User: How does this antibody Fv sit on its target, an archaeal DUF1801 domain-containing protein?

Target: MKNAELAVLFFRLKDMLSKYESFLRIVKDEDGYYRLYTPTRRPFMGICVQRKHVGVYVMPMCENEFLVGELSEKQIGKGTLGFTRDDDPFLEKMPSFIERCFQHCIDTNQVPMD

Starting design: VH: EVQLVESGGGLMRPGGSLKLSCAASGFTFSKYEMSWVRQTPEKRLEWVAYIDPGGSYKYYADTEKGRFTISRDNAKNTLYLQLSSLKIEDTAMYYCVRYKGIDGGLAYWGQGTSVTVSS VL: DIKMTQSPSSMYASLGERVTFTCKASQDIFGFLSWFQQRPGKSPKTLIYRASNLLDGVPSRFSGSGSGQDYSLTISSLEYEDMGVYFCLQDYQIPMTFGGGTKLELK

The predicted pose of the binder on its target:
Amino acid sequence: MKNAELAVLFFRLKDMLSKYESFLRIVKDEDGYYRLYTPTRRPFMGICVQRKHVGVYVMPMCENEFLVGELSEKQIGKGTLGFTRDDDPFLEKMPSFIERCFQHCIDTNQVPMD
Amino acid sequence: EVQLVESGGGLMRPGGSLKLSCAASGFTFSKYEMSWVRQTPEKRLEWVAYIDPGGSYKYYADTEKGRFTISRDNAKNTLYLQLSSLKIEDTAMYYCVRYKGIDGGLAYWGQGTSVTVSS
Amino acid sequence: DIKMTQSPSSMYASLGERVTFTCKASQDIFGFLSWFQQRPGKSPKTLIYRASNLLDGVPSRFSGSGSGQDYSLTISSLEYEDMGVYFCLQDYQIPMTFGGGTKLELK
Repeated sequence: MKNAELAVLFFRLKDMLSKYESFLRIVKDEDGYYRLYTPTRRPFMGICVQRKHVGVYVMPMCENEFLVGELSEKQIGKGTLGFTRDDDPFLEKMPSFIERCFQHCIDTNQVPMD
Repeated sequence: EVQLVESGGGLMRPGGSLKLSCAASGFTFSKYEMSWVRQTPEKRLEWVAYIDPGGSYKYYADTEKGRFTISRDNAKNTLYLQLSSLKIEDTAMYYCVRYKGIDGGLAYWGQGTSVTVSS
Repeated sequence: DIKMTQSPSSMYASLGERVTFTCKASQDIFGFLSWFQQRPGKSPKTLIYRASNLLDGVPSRFSGSGSGQDYSLTISSLEYEDMGVYFCLQDYQIPMTFGGGTKLELK
């Protein structure tokens, strides 16, 4: 574990993704590293514990920059959000952001809905 | 060594049906995604269908009326493509293709089986 | 659908030359680009996946590069066995789509 304080943050972010797992593919599921792909073989989101932060890699954000909304304050790259504290108030915005990204994948045929 | 051997092609009339098979060996078939890709007489390559390792997710280039159906039998290490309501434009060499893995693309190709549709 | 454009449709080169193939996507495909070689009378063979990754068993004279909409395949020193048609494929978005191919002929 790179940073035990960041592990709590990692788990909370991973838990927000759990309801989508049945529609997606788990590519990595390790301590400090969790990655989801769409059924059509495209990256969706990844959570990685780094030296000083938890990174959230978001392919939908690369595809449509407007998905980020209020979370632009947490953006550390074109497709990446960064969090350092588990009491960050922007974490409350993450569930709705994840839903927007998931809907984007449905709208672009990356998650086919039968 | 990865081996993919297609069979079941032939000469058909429009409206006919045909089932293609692909026998897989040299790898754990049930762990890999598969596709069918065809090559037209004009030499254009066209992706036809995809199936995930478990067979739960199937995607098709031609979504019209479900004319084609991809399936797999993991116990027999065999991939299938059911062609129905054949049209002259379905004339092609049909290839069975294995993916490298979830982080990779189309990787290993069979020799192909020829399907000709003519009046 | 994403259109993949390969130009020219054919080119000529001499043994030992450096040869570069190009492939342009109608939109950003984020590196989800593969290259295939088809020798005369043979099945396609995958050379490159994810823009720049060499498939095992492919000679090191082949390399891939590019991002966004623009991608290239390079043969550092052309050999006789490299004659054939080279195709690109985007596998970013369904339906996956191939380029029209570039035929490589030896002088």

Model: It centers on the target's loop arginines R41 and R42. Binder residues carry H: for heavy chain or L: for light, target residues have no prefix, and numbering is sequential along each chain. H:E33 forms salt bridges with R25 and R41, while H:Y50, H:Y99 and H:I102 surround R41. L:F32 lies against R42 and P43, and L:F30 covers the helical residues M59, C62 and E63. Every structure and effect here is predicted by a model, with no binding measured.

User: What do H:Y99F, L:F30L and L:F32W do?

Model: The modelled interaction gets weaker. H:F99 and L:W32 keep their predecessors' contacts, but L:L30 reaches only E63, giving up M59 and C62. Leucine may be too small to cover that patch. The starting design remains the current lead.

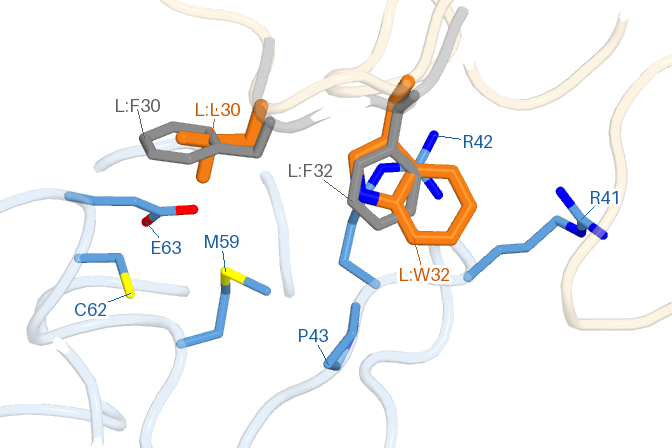
L:F30L and L:F32W near R42, P43, M59, C62 and E63, with old side chains gray, new ones orange and target residues blue. Throughout, dashed lines are the polar contacts of just the one model drawn; only those that persist from model to model count as bonds in the text.

User: And H:Y50E with H:Y99F?

Model: Computed binding goes up. H:Y50 hydrogen-bonds to R25 and leans on R41, whereas H:E50 makes a salt bridge with R41, which H:E33 stops doing. H:F99 still rests against R41. An acid plausibly suits this arginine-rich spot, though neither substitution is tested alone. Both carry forward into the current lead.

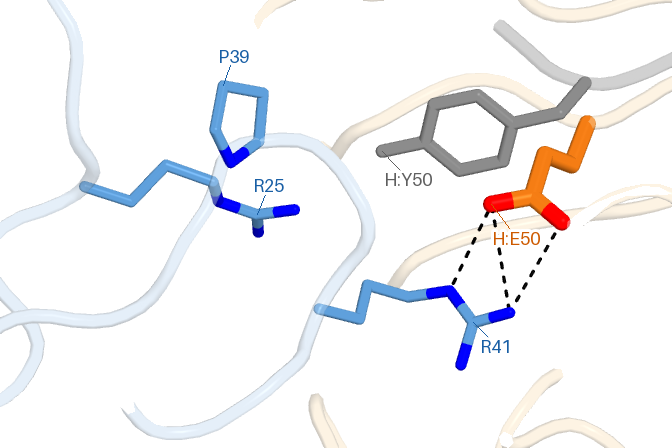
H:Y50E beside R25, P39 and R41.

User: What about adding H:K58I, L:F32Y and L:Q93R?

Model: This is a predicted gain, and the variant becomes the current lead. Where L:Q93 only grazes T108, L:R93 pairs with E63 and hydrogen-bonds to Q110. L:Y32 stays against R42, and H:58 has no stable contact either way. R42 also gains a salt bridge from L:D91 and a backbone hydrogen bond with H:I102, so the benefit may be shared.

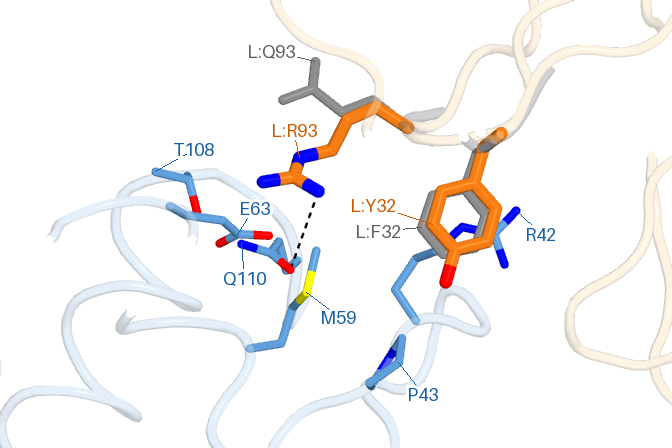
L:F32Y and L:Q93R with R42, E63, T108 and Q110.

User: How do L:D91S and L:R93L fare?

Model: Computed binding goes down. L:D91 forms salt bridges with R41 and R42, but neutral serine merely brushes R41. L:L93 trades the E63 salt bridge for contact with T40, R42 and N109, and the antibody repositions. Losing the acid beside the arginines is a likely cost.

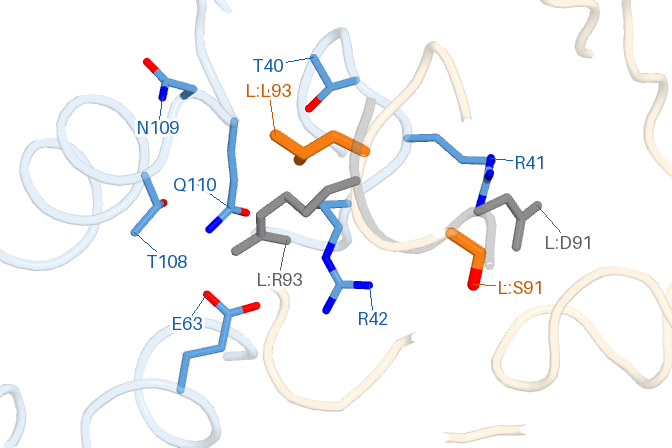
L:D91S and L:R93L among T40, R41, R42, E63 and Q110.

User: Suppose L:R93L comes with H:E50Y and L:F30M.

Model: The result is a predicted loss. Tyrosine at H:50 recovers its hydrogen bond to R25 but cannot pair with R41's charge. L:M30 retains only C62 of the helical patch, and L:L93 touches Q110 without the arginine's polar bonds. Any of these could contribute.

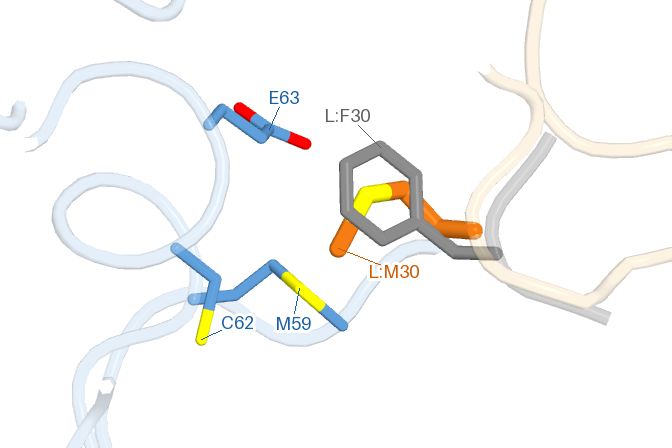
L:F30M against M59, C62 and E63.

User: What happens with H:I102S and L:D91Y?

Model: The modelled interaction gets far weaker, and the antibody cannot be placed reliably. In the current lead, H:I102 nestles against Y37 and R41 while L:D91 pairs with R41 and R42. Removing hydrophobic bulk and negative charge together probably undermines the center of the interface.

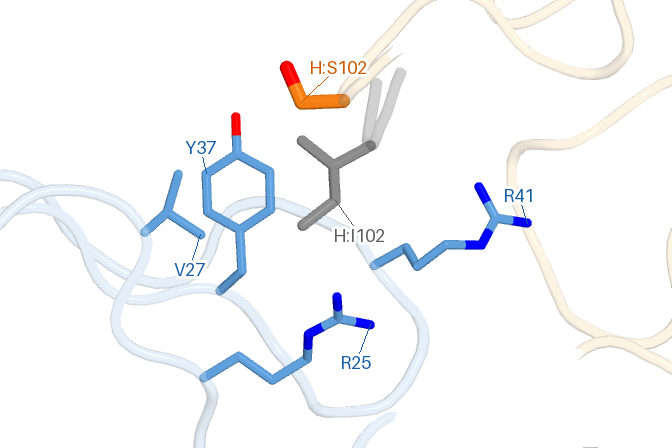
H:I102S laid onto the earlier design's pose, near R25, V27, Y37 and R41.

User: And H:Y57E with L:R93L?

Model: Computed binding falls. H:Y57 lies across R25 and P39; glutamate forms a salt bridge with R25 but leaves P39. L:L93 again gives up E63, the antibody settles differently, and H:E33 loses its own bridge to R25. The new charge pair may simply displace an existing one.

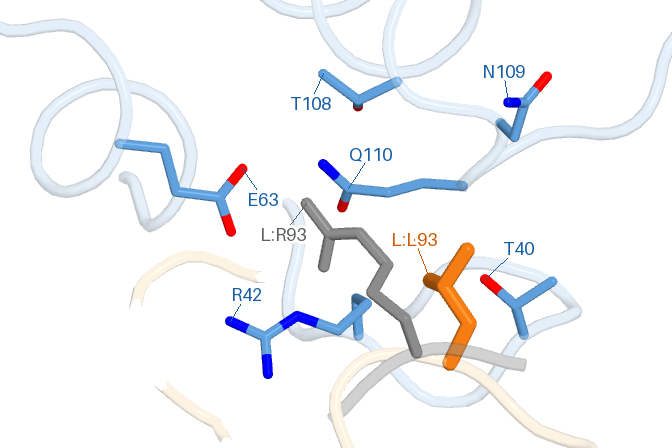
L:R93L with T40, R42, E63, N109 and Q110.

User: What do H:G104L and L:Y32D give?

Model: A large predicted loss. L:D32 makes a salt bridge with R42 in place of the ring's contact, but L:R93 ends up near that same positive charge, and L:F30 loses M59 and C62. H:104 holds no lasting contact before or after. R42 may need an aromatic neighbor here, or replacing glycine may strain the heavy-chain loop.

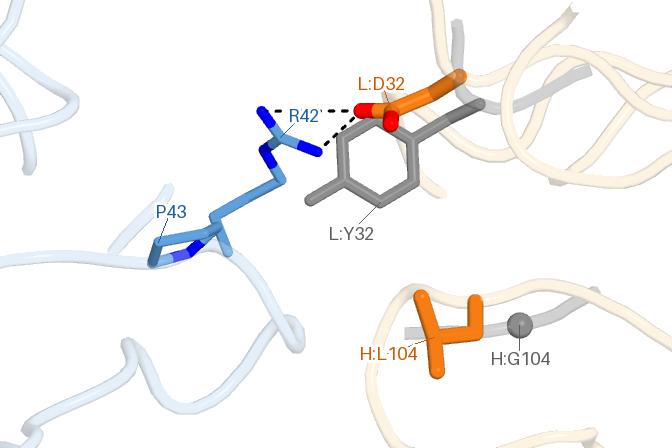
L:Y32D and H:G104L with R42 and P43.

User: How about H:Y57I and L:Y32W?

Model: The modelled interaction weakens. H:I57 keeps R25 but misses P39. L:W32 touches P43 as well as R42, yet R41 loses its salt bridge with L:D91 and its backbone hydrogen bond with H:I102. The altered shapes seem to disturb neighboring contacts.

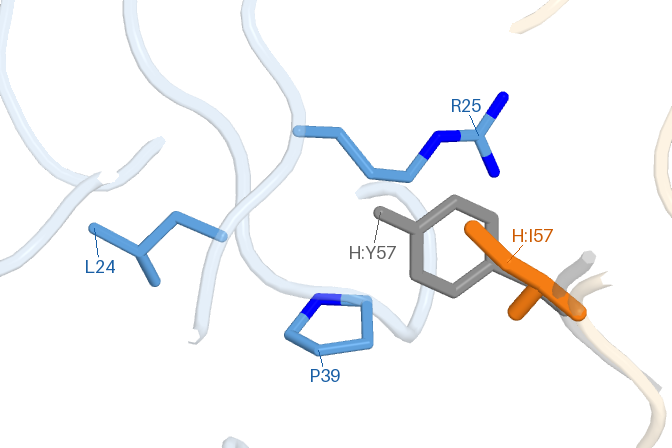
H:Y57I beside L24, R25 and P39.

User: What follows from H:P53Y, H:Y59T and H:I102E?

Model: Computed binding drops sharply, leaving no trustworthy arrangement to inspect. In the current lead, H:P53 only skims R25, but H:Y59 lies along P39 and T40 and hydrogen-bonds to P39's backbone. Losing that ring and H:I102's nonpolar contact with Y37 and R41 could explain the drop.

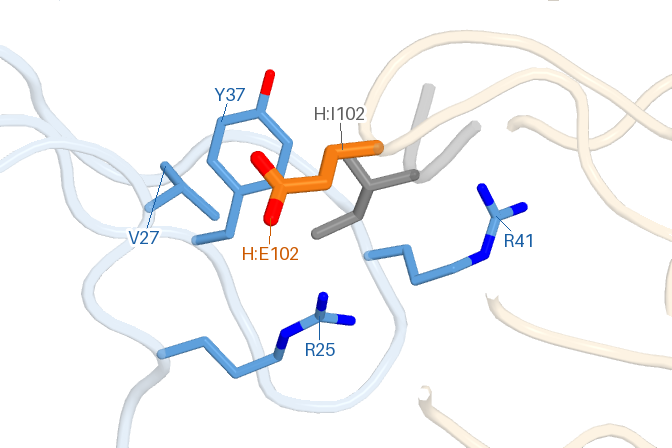
H:I102E with R25, V27, Y37 and R41.

User: And H:D103E together with L:Y32T?

Model: The predicted loss is large, and the model finds no dependable placement. H:D103 hydrogen-bonds to Y37 in the current lead, and L:Y32 rests on R42. A longer acid might misalign that bond, while threonine offers arginine much less surface than a ring does.

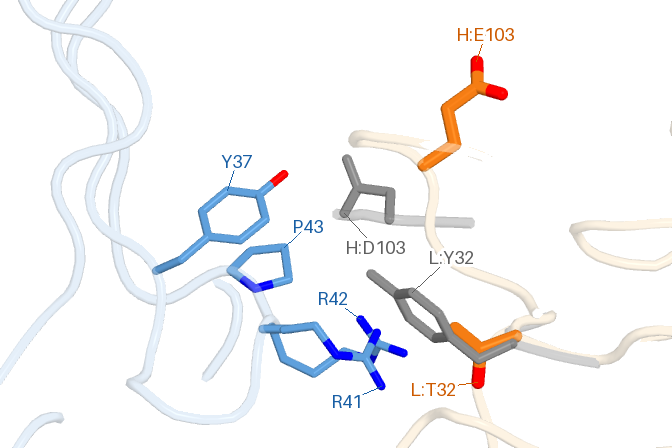
H:D103E and L:Y32T laid onto the earlier design's pose, near Y37, R41, R42 and P43.

User: What about L:D91S, L:R93K and L:I94L?

Model: The modelled interaction becomes much weaker. Serine again forfeits the salt bridges to R41 and R42, and H:I102 loses its backbone hydrogen bonds to them. L:K93, though still positive, leaves E63 and Q110 and scarcely reaches T108. L:L94 keeps the T40 contact. A loosened hold on the arginine loop is the likeliest reading.

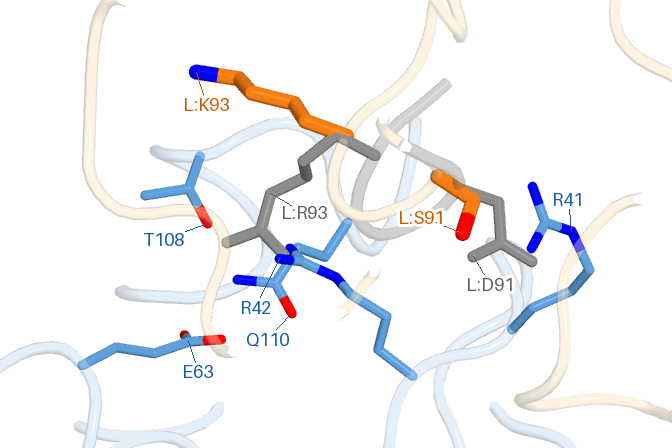
L:D91S and L:R93K with R41, R42, E63, T108 and Q110.

User: How does a variant with H:P53G, H:I102P and H:G104L do?

Model: Computed binding declines. H:P102 preserves isoleucine's contacts with R41 but loses Y37 and the backbone hydrogen bond to R42. Neither H:G53 nor H:L104 engages the target consistently. That points toward H:102, although all three substitutions could alter loop shape.

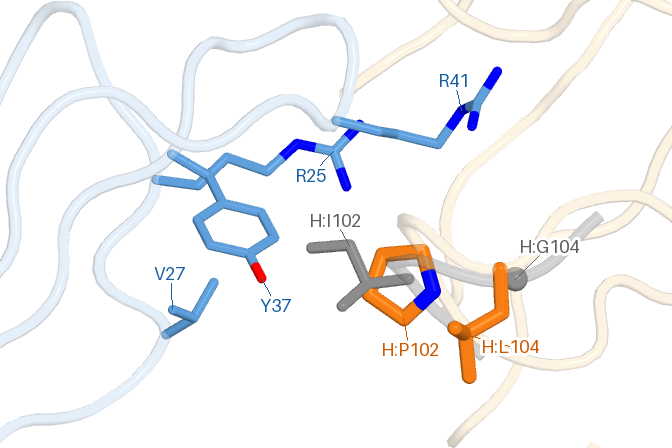
H:I102P and H:G104L near R25, V27, Y37 and R41.

User: And H:E33D with L:R93L?

Model: The modelled interaction gets stronger, making this variant the current lead. H:D33 keeps glutamate's salt bridge to R25 and its contact with R41. L:L93 stays against Q110 but loses the hydrogen bond there and the E63 salt bridge. Elsewhere some backbone hydrogen bonds disappear, while H:Y59 meets P112, H:I102 meets R25 and L:Y92 settles against E63. Since L:R93L also appears in variants with predicted losses, the shorter acid or the pairing may matter, but the contacts give no clear explanation.

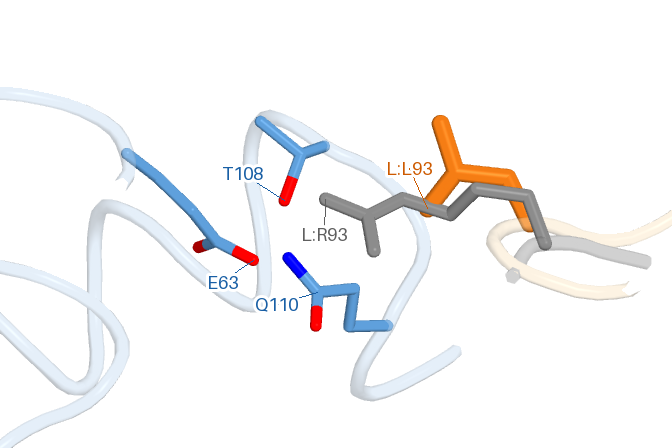
L:R93L beside E63, T108 and Q110.

User: What do H:E50Y, H:I58K and L:F30M do from there?

Model: They bring a large predicted loss. H:Y50 replaces the R41 salt bridge with hydrogen bonds to R25 and P39's backbone. L:F30's contact with M59 and E63 dwindles to methionine's faint touch on C62 and E63. H:58 still has no stable partner, so the other substitutions are likelier causes.

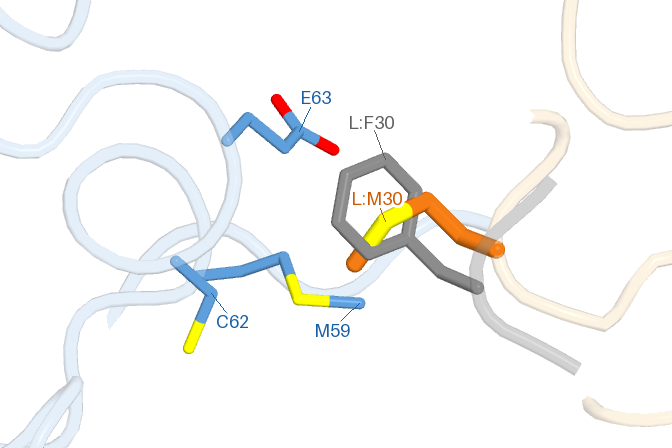
L:F30M near M59, C62 and E63.

User: How about H:E50W and L:D91R?

Model: Computed binding falls steeply, and no reliable complex emerges. The substitutions remove acids that pair with R41 and, for L:D91, with R42. A bulky ring and another positive charge would be expected to crowd and repel those arginines.

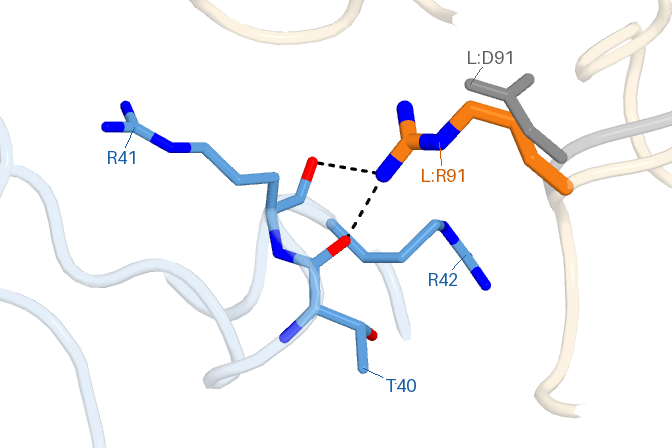
L:D91R with T40, R41 and R42.

User: And H:D33E with L:F30M?

Model: The modelled interaction gets far weaker. H:E33 keeps the same partners, R25 and R41, but L:M30 lets go of M59 and E63. The antibody moves, with H:Y57 leaving P39 and H:Y59 leaving T40 and P112. The phenylalanine may help hold the orientation, though the longer acid could also contribute.

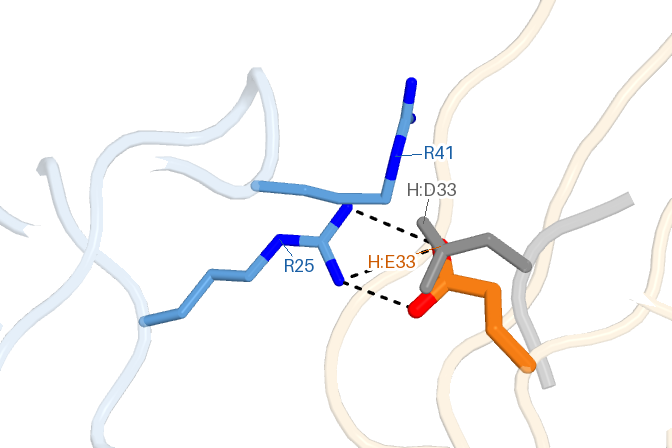
H:D33E beside R25 and R41.

User: Which design comes out best overall?

Model: The one carrying H:E33D, H:Y50E, H:K58I, H:Y99F, L:F32Y and L:Q93L. Its computed binding is far stronger than the starting design's, and its interface is predicted with confidence.

Final design: VH: EVQLVESGGGLMRPGGSLKLSCAASGFTFSKYDMSWVRQTPEKRLEWVAEIDPGGSYIYYADTEKGRFTISRDNAKNTLYLQLSSLKIEDTAMYYCVRFKGIDGGLAYWGQGTSVTVSS VL: DIKMTQSPSSMYASLGERVTFTCKASQDIFGYLSWFQQRPGKSPKTLIYRASNLLDGVPSRFSGSGSGQDYSLTISSLEYEDMGVYFCLQDYLIPMTFGGGTKLELK

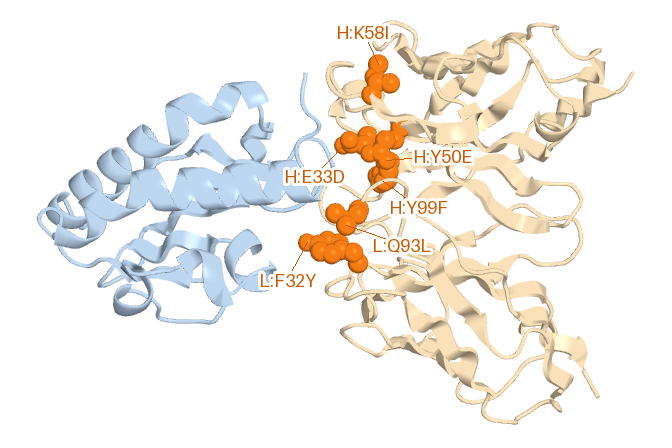
The whole final complex, with the target pale blue, the binder pale orange and side chains that differ from the start as orange spheres.

User: What does this target want from a binder?

Model: The predictions favor well-placed acids facing its arginines: aspartate at H:33 for R25, glutamate at H:50 for R41, and aspartate at L:91 for R41 and R42. Around them they favor aromatic and hydrophobic side chains, with H:I102 against R25, Y37 and R41, H:F99 against R41, L:Y32 against R42, and H:Y57 and H:Y59 along P39. At the edges, L:F30 covers M59 and E63, while H:D103 and L:Y92 hydrogen-bond to Y37 and E63 respectively. L:93 depends on context, with arginine and leucine each appearing in a predicted gain.

They disfavor replacing L:D91, H:I102 or H:Y57, putting an aromatic at H:50, and removing the ring at L:30 or L:32. Extra negative charge is no general recipe, since variants with new acids at H:57, H:102 or L:32 all lose computed binding. Because every variant combines substitutions, each of these preferences is an inference.